Scientist: The target is an Hpt domain-containing protein from a Gammaproteobacteria bacterium: MITDTSVVRISADLADLVPRYLNNRQSDLDAARQLLRDGDFYLLAGMAHRIRGSASSYGFVGLDVIAKAIERAAQQRDSADIEHHLQALERFLQNVEVAYV

The starting binder is an antibody Fv, numbered sequentially along each chain: VH: EVKLQESGPSLVKPSQTLSLTCSVTGDSIKSAYWSWIRQFPGNRLEYMGFVSISGSTEYNPSLKSRISITRDTSKNQYYLDLNSVTTEDTAVYYCANTSGIYWGQGTTVTVSS VL: DIELTQSPATLSVTPGNSVSISCRASQSIIDIFGRQRLFWYQQKSHESPRLLIKYATTLESGIPSRFSGSGSGTDFTLSINSVETEDLAVYFCQQNLSFPATFGGGTKLEIK

Backbone model:
Amino acid sequence: MITDTSVVRISADLADLVPRYLNNRQSDLDAARQLLRDGDFYLLAGMAHRIRGSASSYGFVGLDVIAKAIERAAQQRDSADIEHHLQALERFLQNVEVAYV
Amino acid sequence: EVKLQESGPSLVKPSQTLSLTCSVTGDSIKSAYWSWIRQFPGNRLEYMGFVSISGSTEYNPSLKSRISITRDTSKNQYYLDLNSVTTEDTAVYYCANTSGIYWGQGTTVTVSS
Amino acid sequence: DIELTQSPATLSVTPGNSVSISCRASQSIIDIFGRQRLFWYQQKSHESPRLLIKYATTLESGIPSRFSGSGSGTDFTLSINSVETEDLAVYFCQQNLSFPATFGGGTKLEIK
């Protein structure tokens, strides 16, 4: 049985940076929703691409997967799929718990 | 070609609910964000709110307790309900997409006894 | 809410002359991508608004090149070079950085 909360294990060396990092991702979610309302798929794909890079560097594997999905959907100009994955990003940010290792 | 058309009553009595329909042709309403905007006598425009691709809504705080925006994706329509209207709600009501490229023709609603 | 103040309320112009319409925002409307989230609309009598300029300076497809936008931060201008009689309309600025989106009070352009 798997609970709906997952703990992400992040290097203790990054502990001072992680709260600000995740807060900036909330700002990114808000901006991505605005870009979708604008129909600006090019900037949306670029934003998602940058999130992938930083998520990978921190070790946020789940965030990296979600950002990859957003990037792909934006490249295909698939508004419904983008919205679906933005909801996944929202749930991730609401539920993420970090354990420093 | 995307087209939007408002429909509904032109006269509503104070305290009643104003109900409008926006019919969209030329594209699916499931693929975009759609809004309601009104224009008062004297030209002032007010953004009322929108419905998202997922069906979630955002409303102007000035209208929050009175406004509801809904949609029926099978009819390709979305709707405005504005409760407890007063003469201050007399306006031309527009449906539009959120990027502002497509607008309906507008429908005049007068709130009067 | 972000307030937009347009001036003047009314302009009267002879065809062939140029005009400028001012829009001032109560706070900066630059988004995180560096774009000015300021839009200009034209509304002719008995018509719905028509988008002219997006992101302060970008001409919407199909809009004549005599229309242009400029400005940044809080001060924005719509310019119409060599006004034509068909330009008789009310012009509105709009911001959508912060919800709710808000509009300026409008500028009525009259043709002499």

Where do they meet?

Colleague: On a mostly helical surface. The heavy chain covers target Leu36, Arg37 and the stretch from Ser79 to Gln87. The light chain faces the target's acidic Asp38 and Asp40 and a hydrophobic patch of Leu35, Leu43 and Met47. Every structure and verdict on binding here comes from computation, not experiment.

Scientist: What does heavy Y33K do?

Colleague: It scores far below the starting design, our first reference. This CDR-H1 tyrosine rests against target Leu36 and Arg37 and hydrogen-bonds to Glu83. Lysine could in principle pair with that glutamate, but no reliable pose emerges, which suggests the ring matters.

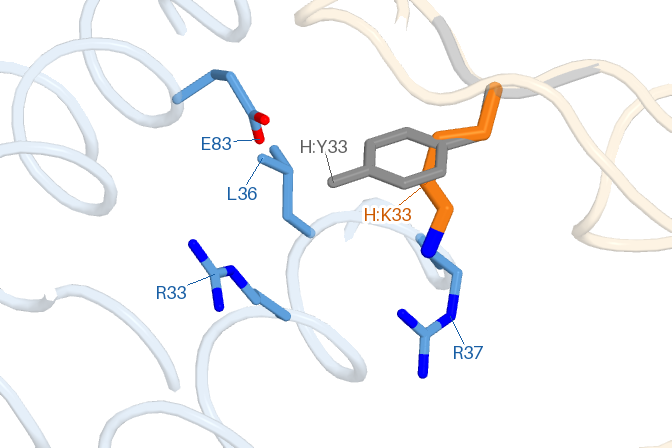
Heavy Y33K overlaid on the reference pose, with the old side chain gray, the new one orange, and target Arg33, Leu36, Arg37 and Glu83 blue. These views use one predicted model apiece and draw its polar contacts as dashes; the text follows the consensus of the predictions, so the two can differ.

Scientist: And heavy S99F + light R37N?

Colleague: The modelled interface deteriorates sharply. Heavy Ser99 in CDR-H3 only grazes target Arg37 and Asp38, while light Arg37 in CDR-L1 lies against target Gln34 and forms a salt bridge with Asp38. The variant cannot be placed with confidence, so added bulk and lost charge both remain suspects.

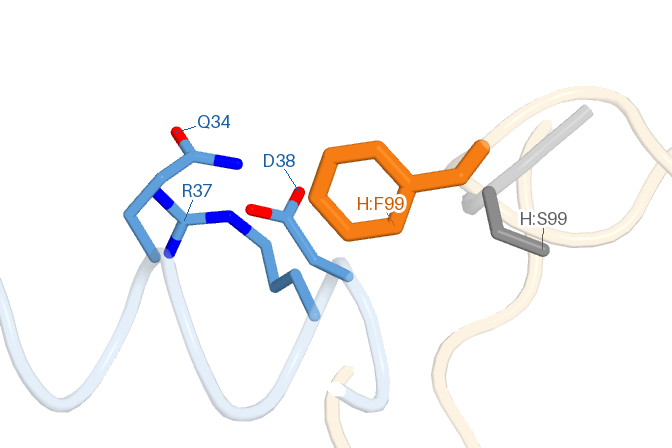
Heavy S99F overlaid on the reference pose, beside target Gln34, Arg37 and Asp38.

Scientist: How about heavy S31T + heavy S52N + light R35L?

Colleague: That scores below the reference. The serines have little contact with the target, but light Arg35 pairs with target Asp38 and Asp40 and touches Leu43. Leucine cannot form salt bridges, a plausible cost, though the pose is uncertain and the edits come together.

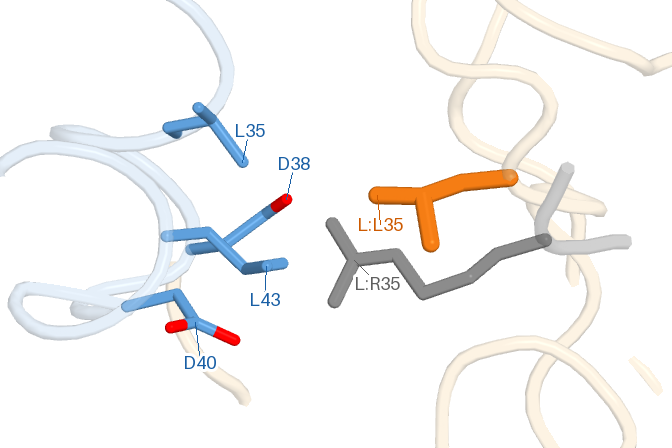
Light R35L with target Leu35, Asp38, Asp40 and Leu43.

Scientist: What about heavy T52, A53 and L54 in CDR-H2, that is, S52T + I53A + S54L?

Colleague: The modelled interface improves greatly, and this becomes the reference. Heavy Thr52 hydrogen-bonds to target Glu83, which the serine hardly reached. Heavy Ala53 gives up target Leu36 but stays against Ser79 and Ala80. Heavy Leu54 trades serine's hydrogen bonds to target Glu83 and Gln87 for broader packing across Ala80, Glu83 and His84. The backbone at heavy 53 and 54 now bonds to Glu83 too, while light Arg35 leaves target Leu43. The loop seems to cradle the carboxylate better, but no single edit can take the credit.

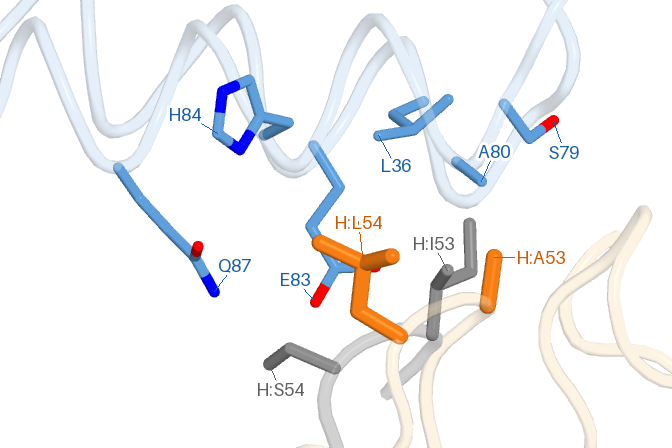
Heavy I53A + S54L with target Leu36, Ser79, Ala80, Glu83, His84 and Gln87.

Scientist: From there, heavy T52L?

Colleague: It scores far below the reference. Leucine still touches target Glu83 but cannot hydrogen-bond to it, and heavy Tyr33 loses its own bond to that residue. A small hydroxyl side chain probably suits this polar spot better than a larger hydrocarbon.

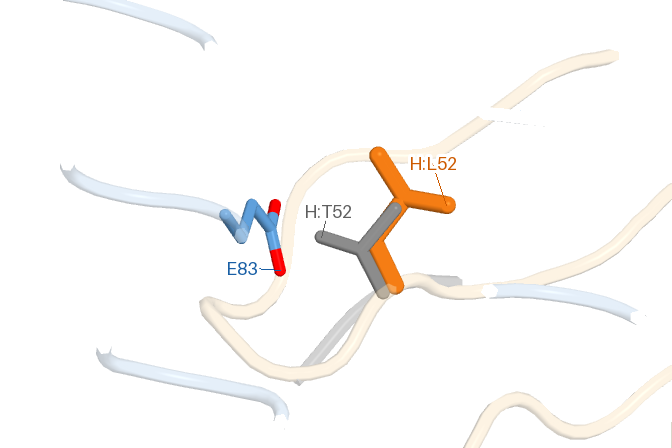
Heavy T52L with target Glu83.

Scientist: And heavy Y33M + heavy L54M + light R35F?

Colleague: The modelled interface deteriorates badly. Heavy Met33 keeps target Leu36 and Arg37 but loses Glu83, and light Phe35 exchanges the salt bridges for contact with target Leu43. There are gains, including heavy Met54 reaching target Gln87 and light Ile32 reaching target Ser27 and Asp28, but they apparently cannot repay the lost polar bonds.

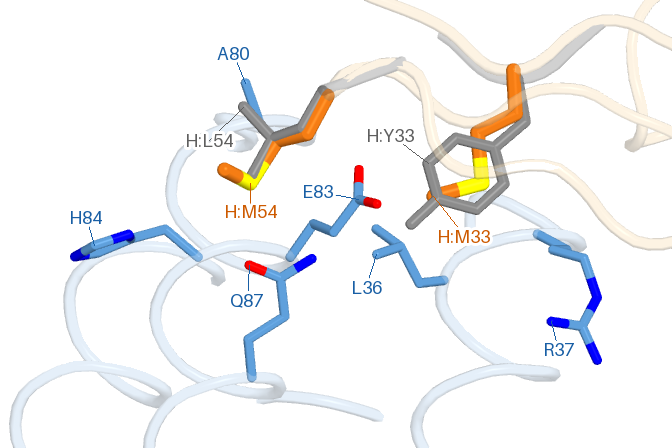
Heavy Y33M + L54M with target Leu36, Arg37, Ala80, Glu83, His84 and Gln87.

Scientist: What happens with heavy T98Y?

Colleague: This design falls far below the reference. The CDR-H3 threonine hydrogen-bonds to the backbone of target Arg37, whereas tyrosine merely leans on that residue. Heavy Tyr33 also loses its bond to target Glu83, and heavy Ser99 and light Phe33 lose packing, so the large ring may shift the whole fit.

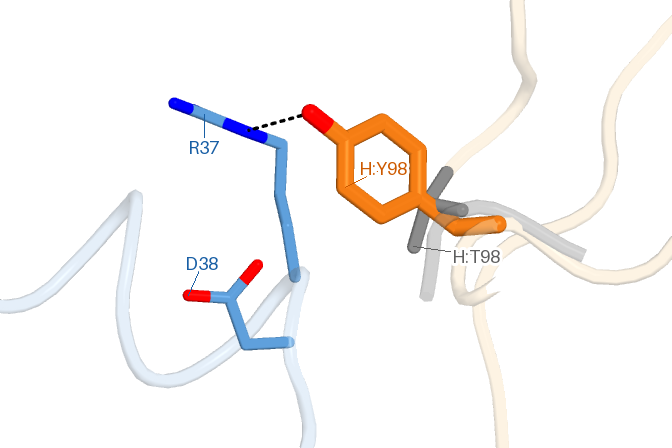
Heavy T98Y with target Arg37 and Asp38.

Scientist: And heavy Y33K + T52Y + A53Y?

Colleague: It scores far below the reference, with no dependable pose. All the replaced residues hydrogen-bond to target Glu83, through side chain or backbone. Losing heavy Tyr33 and crowding CDR-H2 with rings could each break that arrangement.

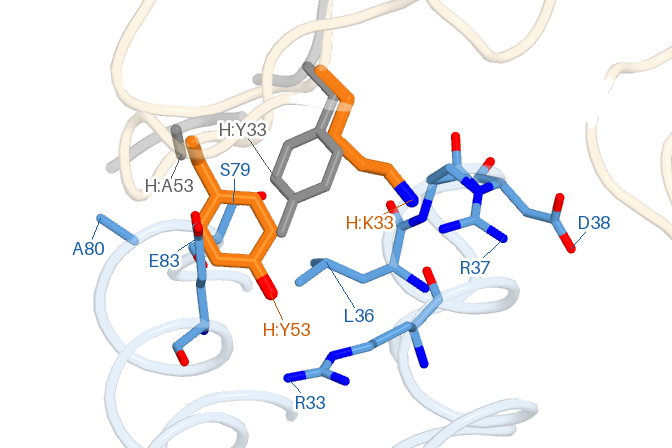
Heavy Y33K + A53Y overlaid on the reference pose, near target residues including Leu36, Arg37, Ser79, Ala80 and Glu83.

Scientist: What does heavy S31T do alone?

Colleague: It scores about level, and the reference stays. This CDR-H1 position bonds to target Ser79 through its backbone, which either residue can do.

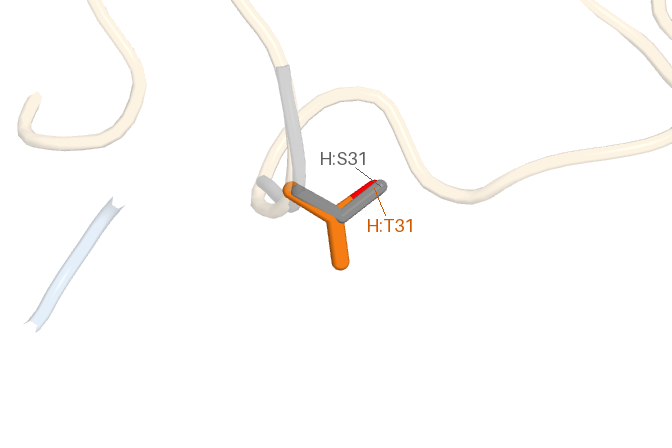
Heavy S31T, with no target residue near enough to draw.

Scientist: How about light R37H?

Colleague: The modelled interface deteriorates. Histidine stays against target Gln34 but loses the salt bridge to Asp38, as does light Arg35. Light Asn96 gains hydrogen bonds to target Gln34 and Asp38, yet these neutral partners seem not to make up the loss.

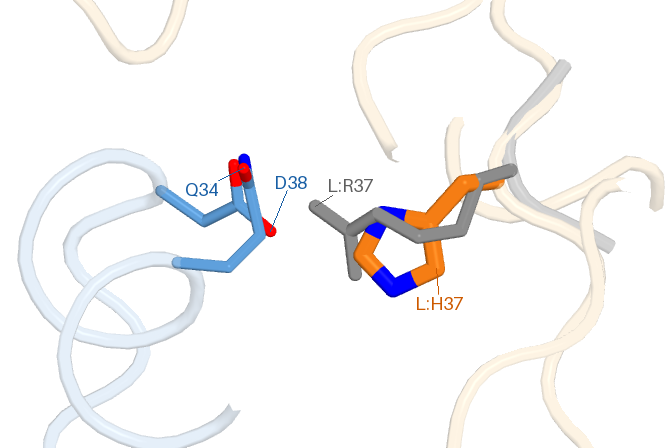
Light R37H with target Gln34 and Asp38.

Scientist: And light Q36S + Y55H?

Colleague: It scores above the reference and takes its place. The contacts do not explain why. Light position 36 in CDR-L1 has no lasting target contact either way, light His55 in CDR-L2 loses tyrosine's hydrogen bond to target Asp38, and light Arg35 loses its bridge to the same aspartate.

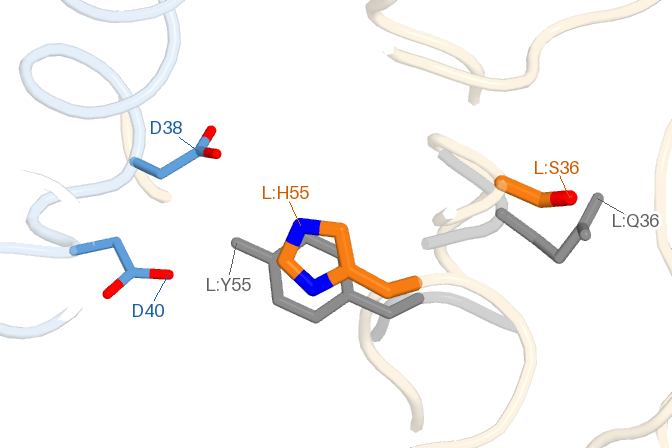
Light Q36S + Y55H with target Asp38 and Asp40.

Scientist: What if light H55Y puts the tyrosine back?

Colleague: The modelled interface is about as good as before, so the reference keeps histidine. The hydrogen bond to target Asp38 returns without clear benefit. That points to light Q36S as the source of the preceding gain, perhaps through loop shape.

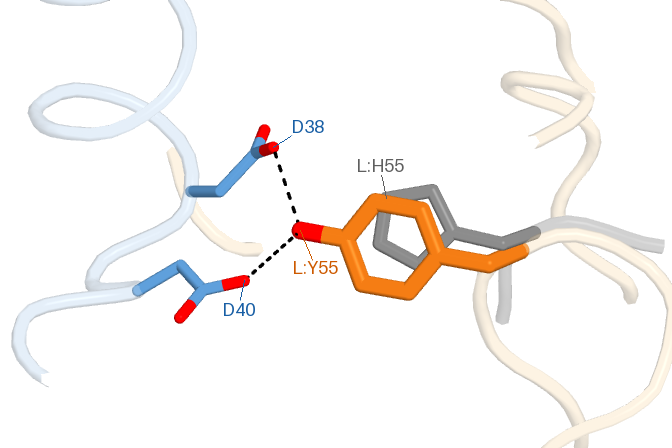
Light H55Y with target Asp38 and Asp40.

Scientist: What about heavy T52I + L54M + S56I?

Colleague: That scores far below the reference and yields no trustworthy pose. In the reference, heavy Thr52 and Leu54 hold target Glu83, while heavy Ser56 only brushes it. Losing the threonine hydroxyl would fit the result of heavy T52L, though the other edits may contribute.

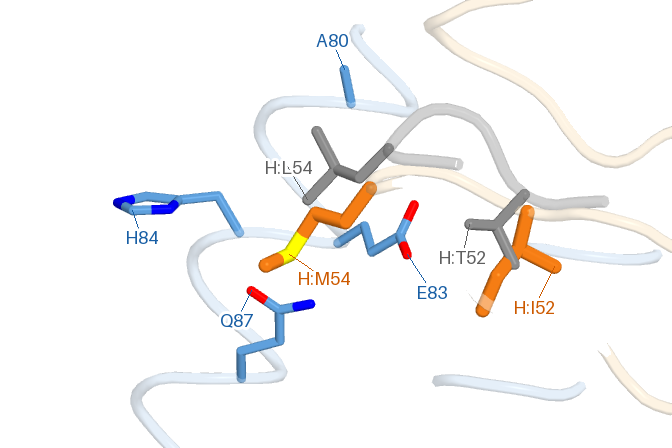
Heavy T52I + L54M overlaid on the reference pose, with target Ala80, Glu83, His84 and Gln87.

Scientist: And heavy A32S + light I32N + light R35D?

Colleague: The modelled interface deteriorates steeply, and the placement is uncertain. Heavy Ala32 scarcely meets target Ser79, but light Ile32 sits against target Ala31 and light Arg35 pairs with target Asp40. Making a hydrophobic contact polar and setting acid against acid are both likely costs.

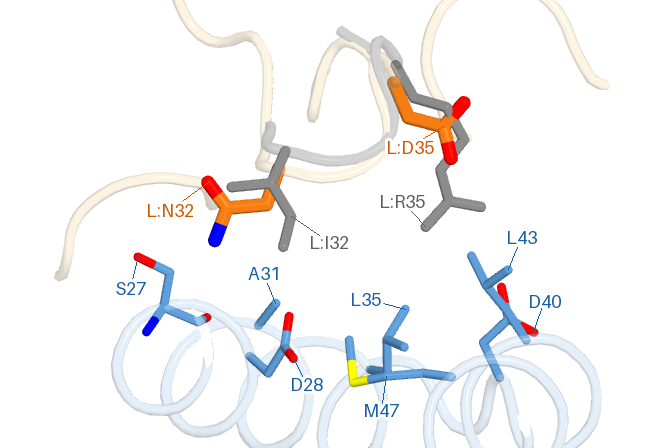
Light I32N + R35D overlaid on the reference pose, near target residues including Ala31, Leu35, Asp40 and Leu43.

Scientist: What does light N96R do?

Colleague: The modelled interface improves, giving a new reference. The CDR-L3 asparagine only skims target Gln34 and Asp38. Arginine, longer and positively charged, forms a salt bridge with Asp38, which probably accounts for the gain.

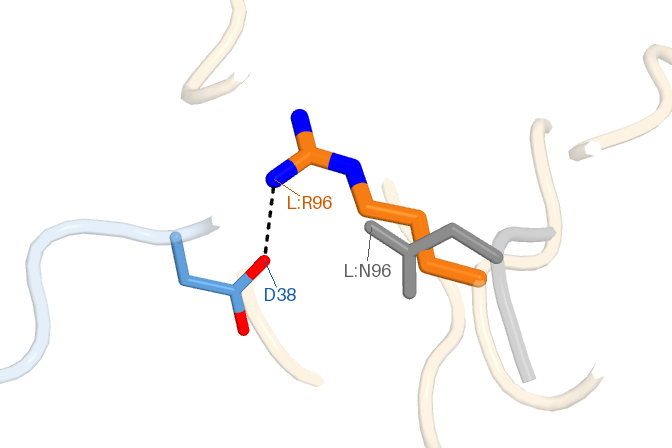
Light N96R with target Asp38.

Scientist: And light H55Y on this reference?

Colleague: It scores above the reference and is kept. Histidine hardly reaches target Asp38 and Asp40, whereas tyrosine hydrogen-bonds to both and lies against Asp38. The same edit is neutral without light Arg96, so the arginine may help arrange this acidic patch for the tyrosine.

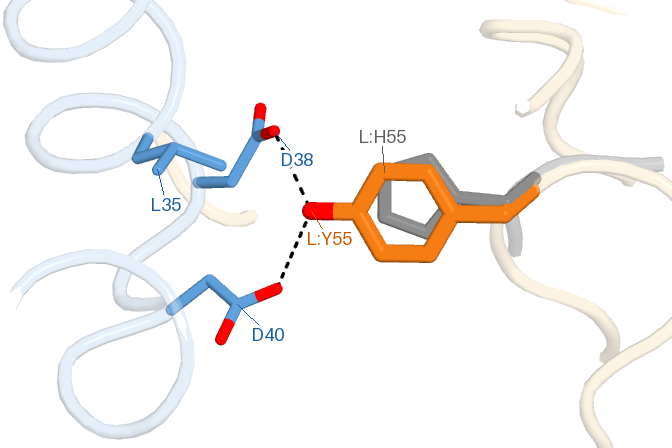
Light H55Y with target Leu35, Asp38 and Asp40.

Scientist: Which design is best overall?

Colleague: That one, which scores far above the start and has a confidently predicted interface. It carries heavy S52T + I53A + S54L and light Q36S + N96R, with light Tyr55 restored: VH: EVKLQESGPSLVKPSQTLSLTCSVTGDSIKSAYWSWIRQFPGNRLEYMGFVTALGSTEYNPSLKSRISITRDTSKNQYYLDLNSVTTEDTAVYYCANTSGIYWGQGTTVTVSS VL: DIELTQSPATLSVTPGNSVSISCRASQSIIDIFGRSRLFWYQQKSHESPRLLIKYATTLESGIPSRFSGSGSGTDFTLSINSVETEDLAVYFCQQRLSFPATFGGGTKLEIK

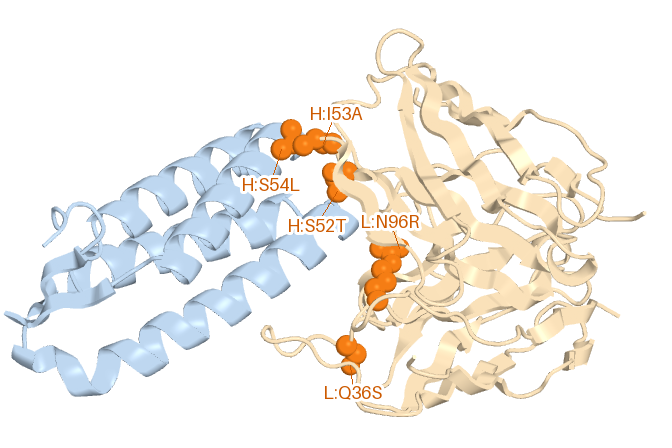
The final complex, with the target pale blue, the binder pale orange and side chains that differ from the start as orange spheres.

Scientist: So what does this target want from a binder?

Colleague: The predictions favor surrounding target Glu83 with hydrogen bonds, from heavy Tyr33, heavy Thr52 and the backbone of heavy Ala53 and Leu54, with the leucine packed along the helix. At target Arg37 they favor a compact heavy Thr98 bonding to the backbone, alongside heavy Phe50 and Ser99.

At target Asp38 and Asp40 they favor positive charge from light Arg35, Arg37 and Arg96, supported by the hydroxyl of light Tyr55. Light Ile32 and Phe33 cover the neighboring hydrophobic patch, and light Ser36 appears to help indirectly.

They disfavor replacing heavy Tyr33, putting bulky residues at heavy 52 or 98, and removing the CDR-L1 arginines, although light Arg35 changes only alongside other edits. Extra hydrophobic contact is not expected to compensate for losing the bonds to the target's acidic residues.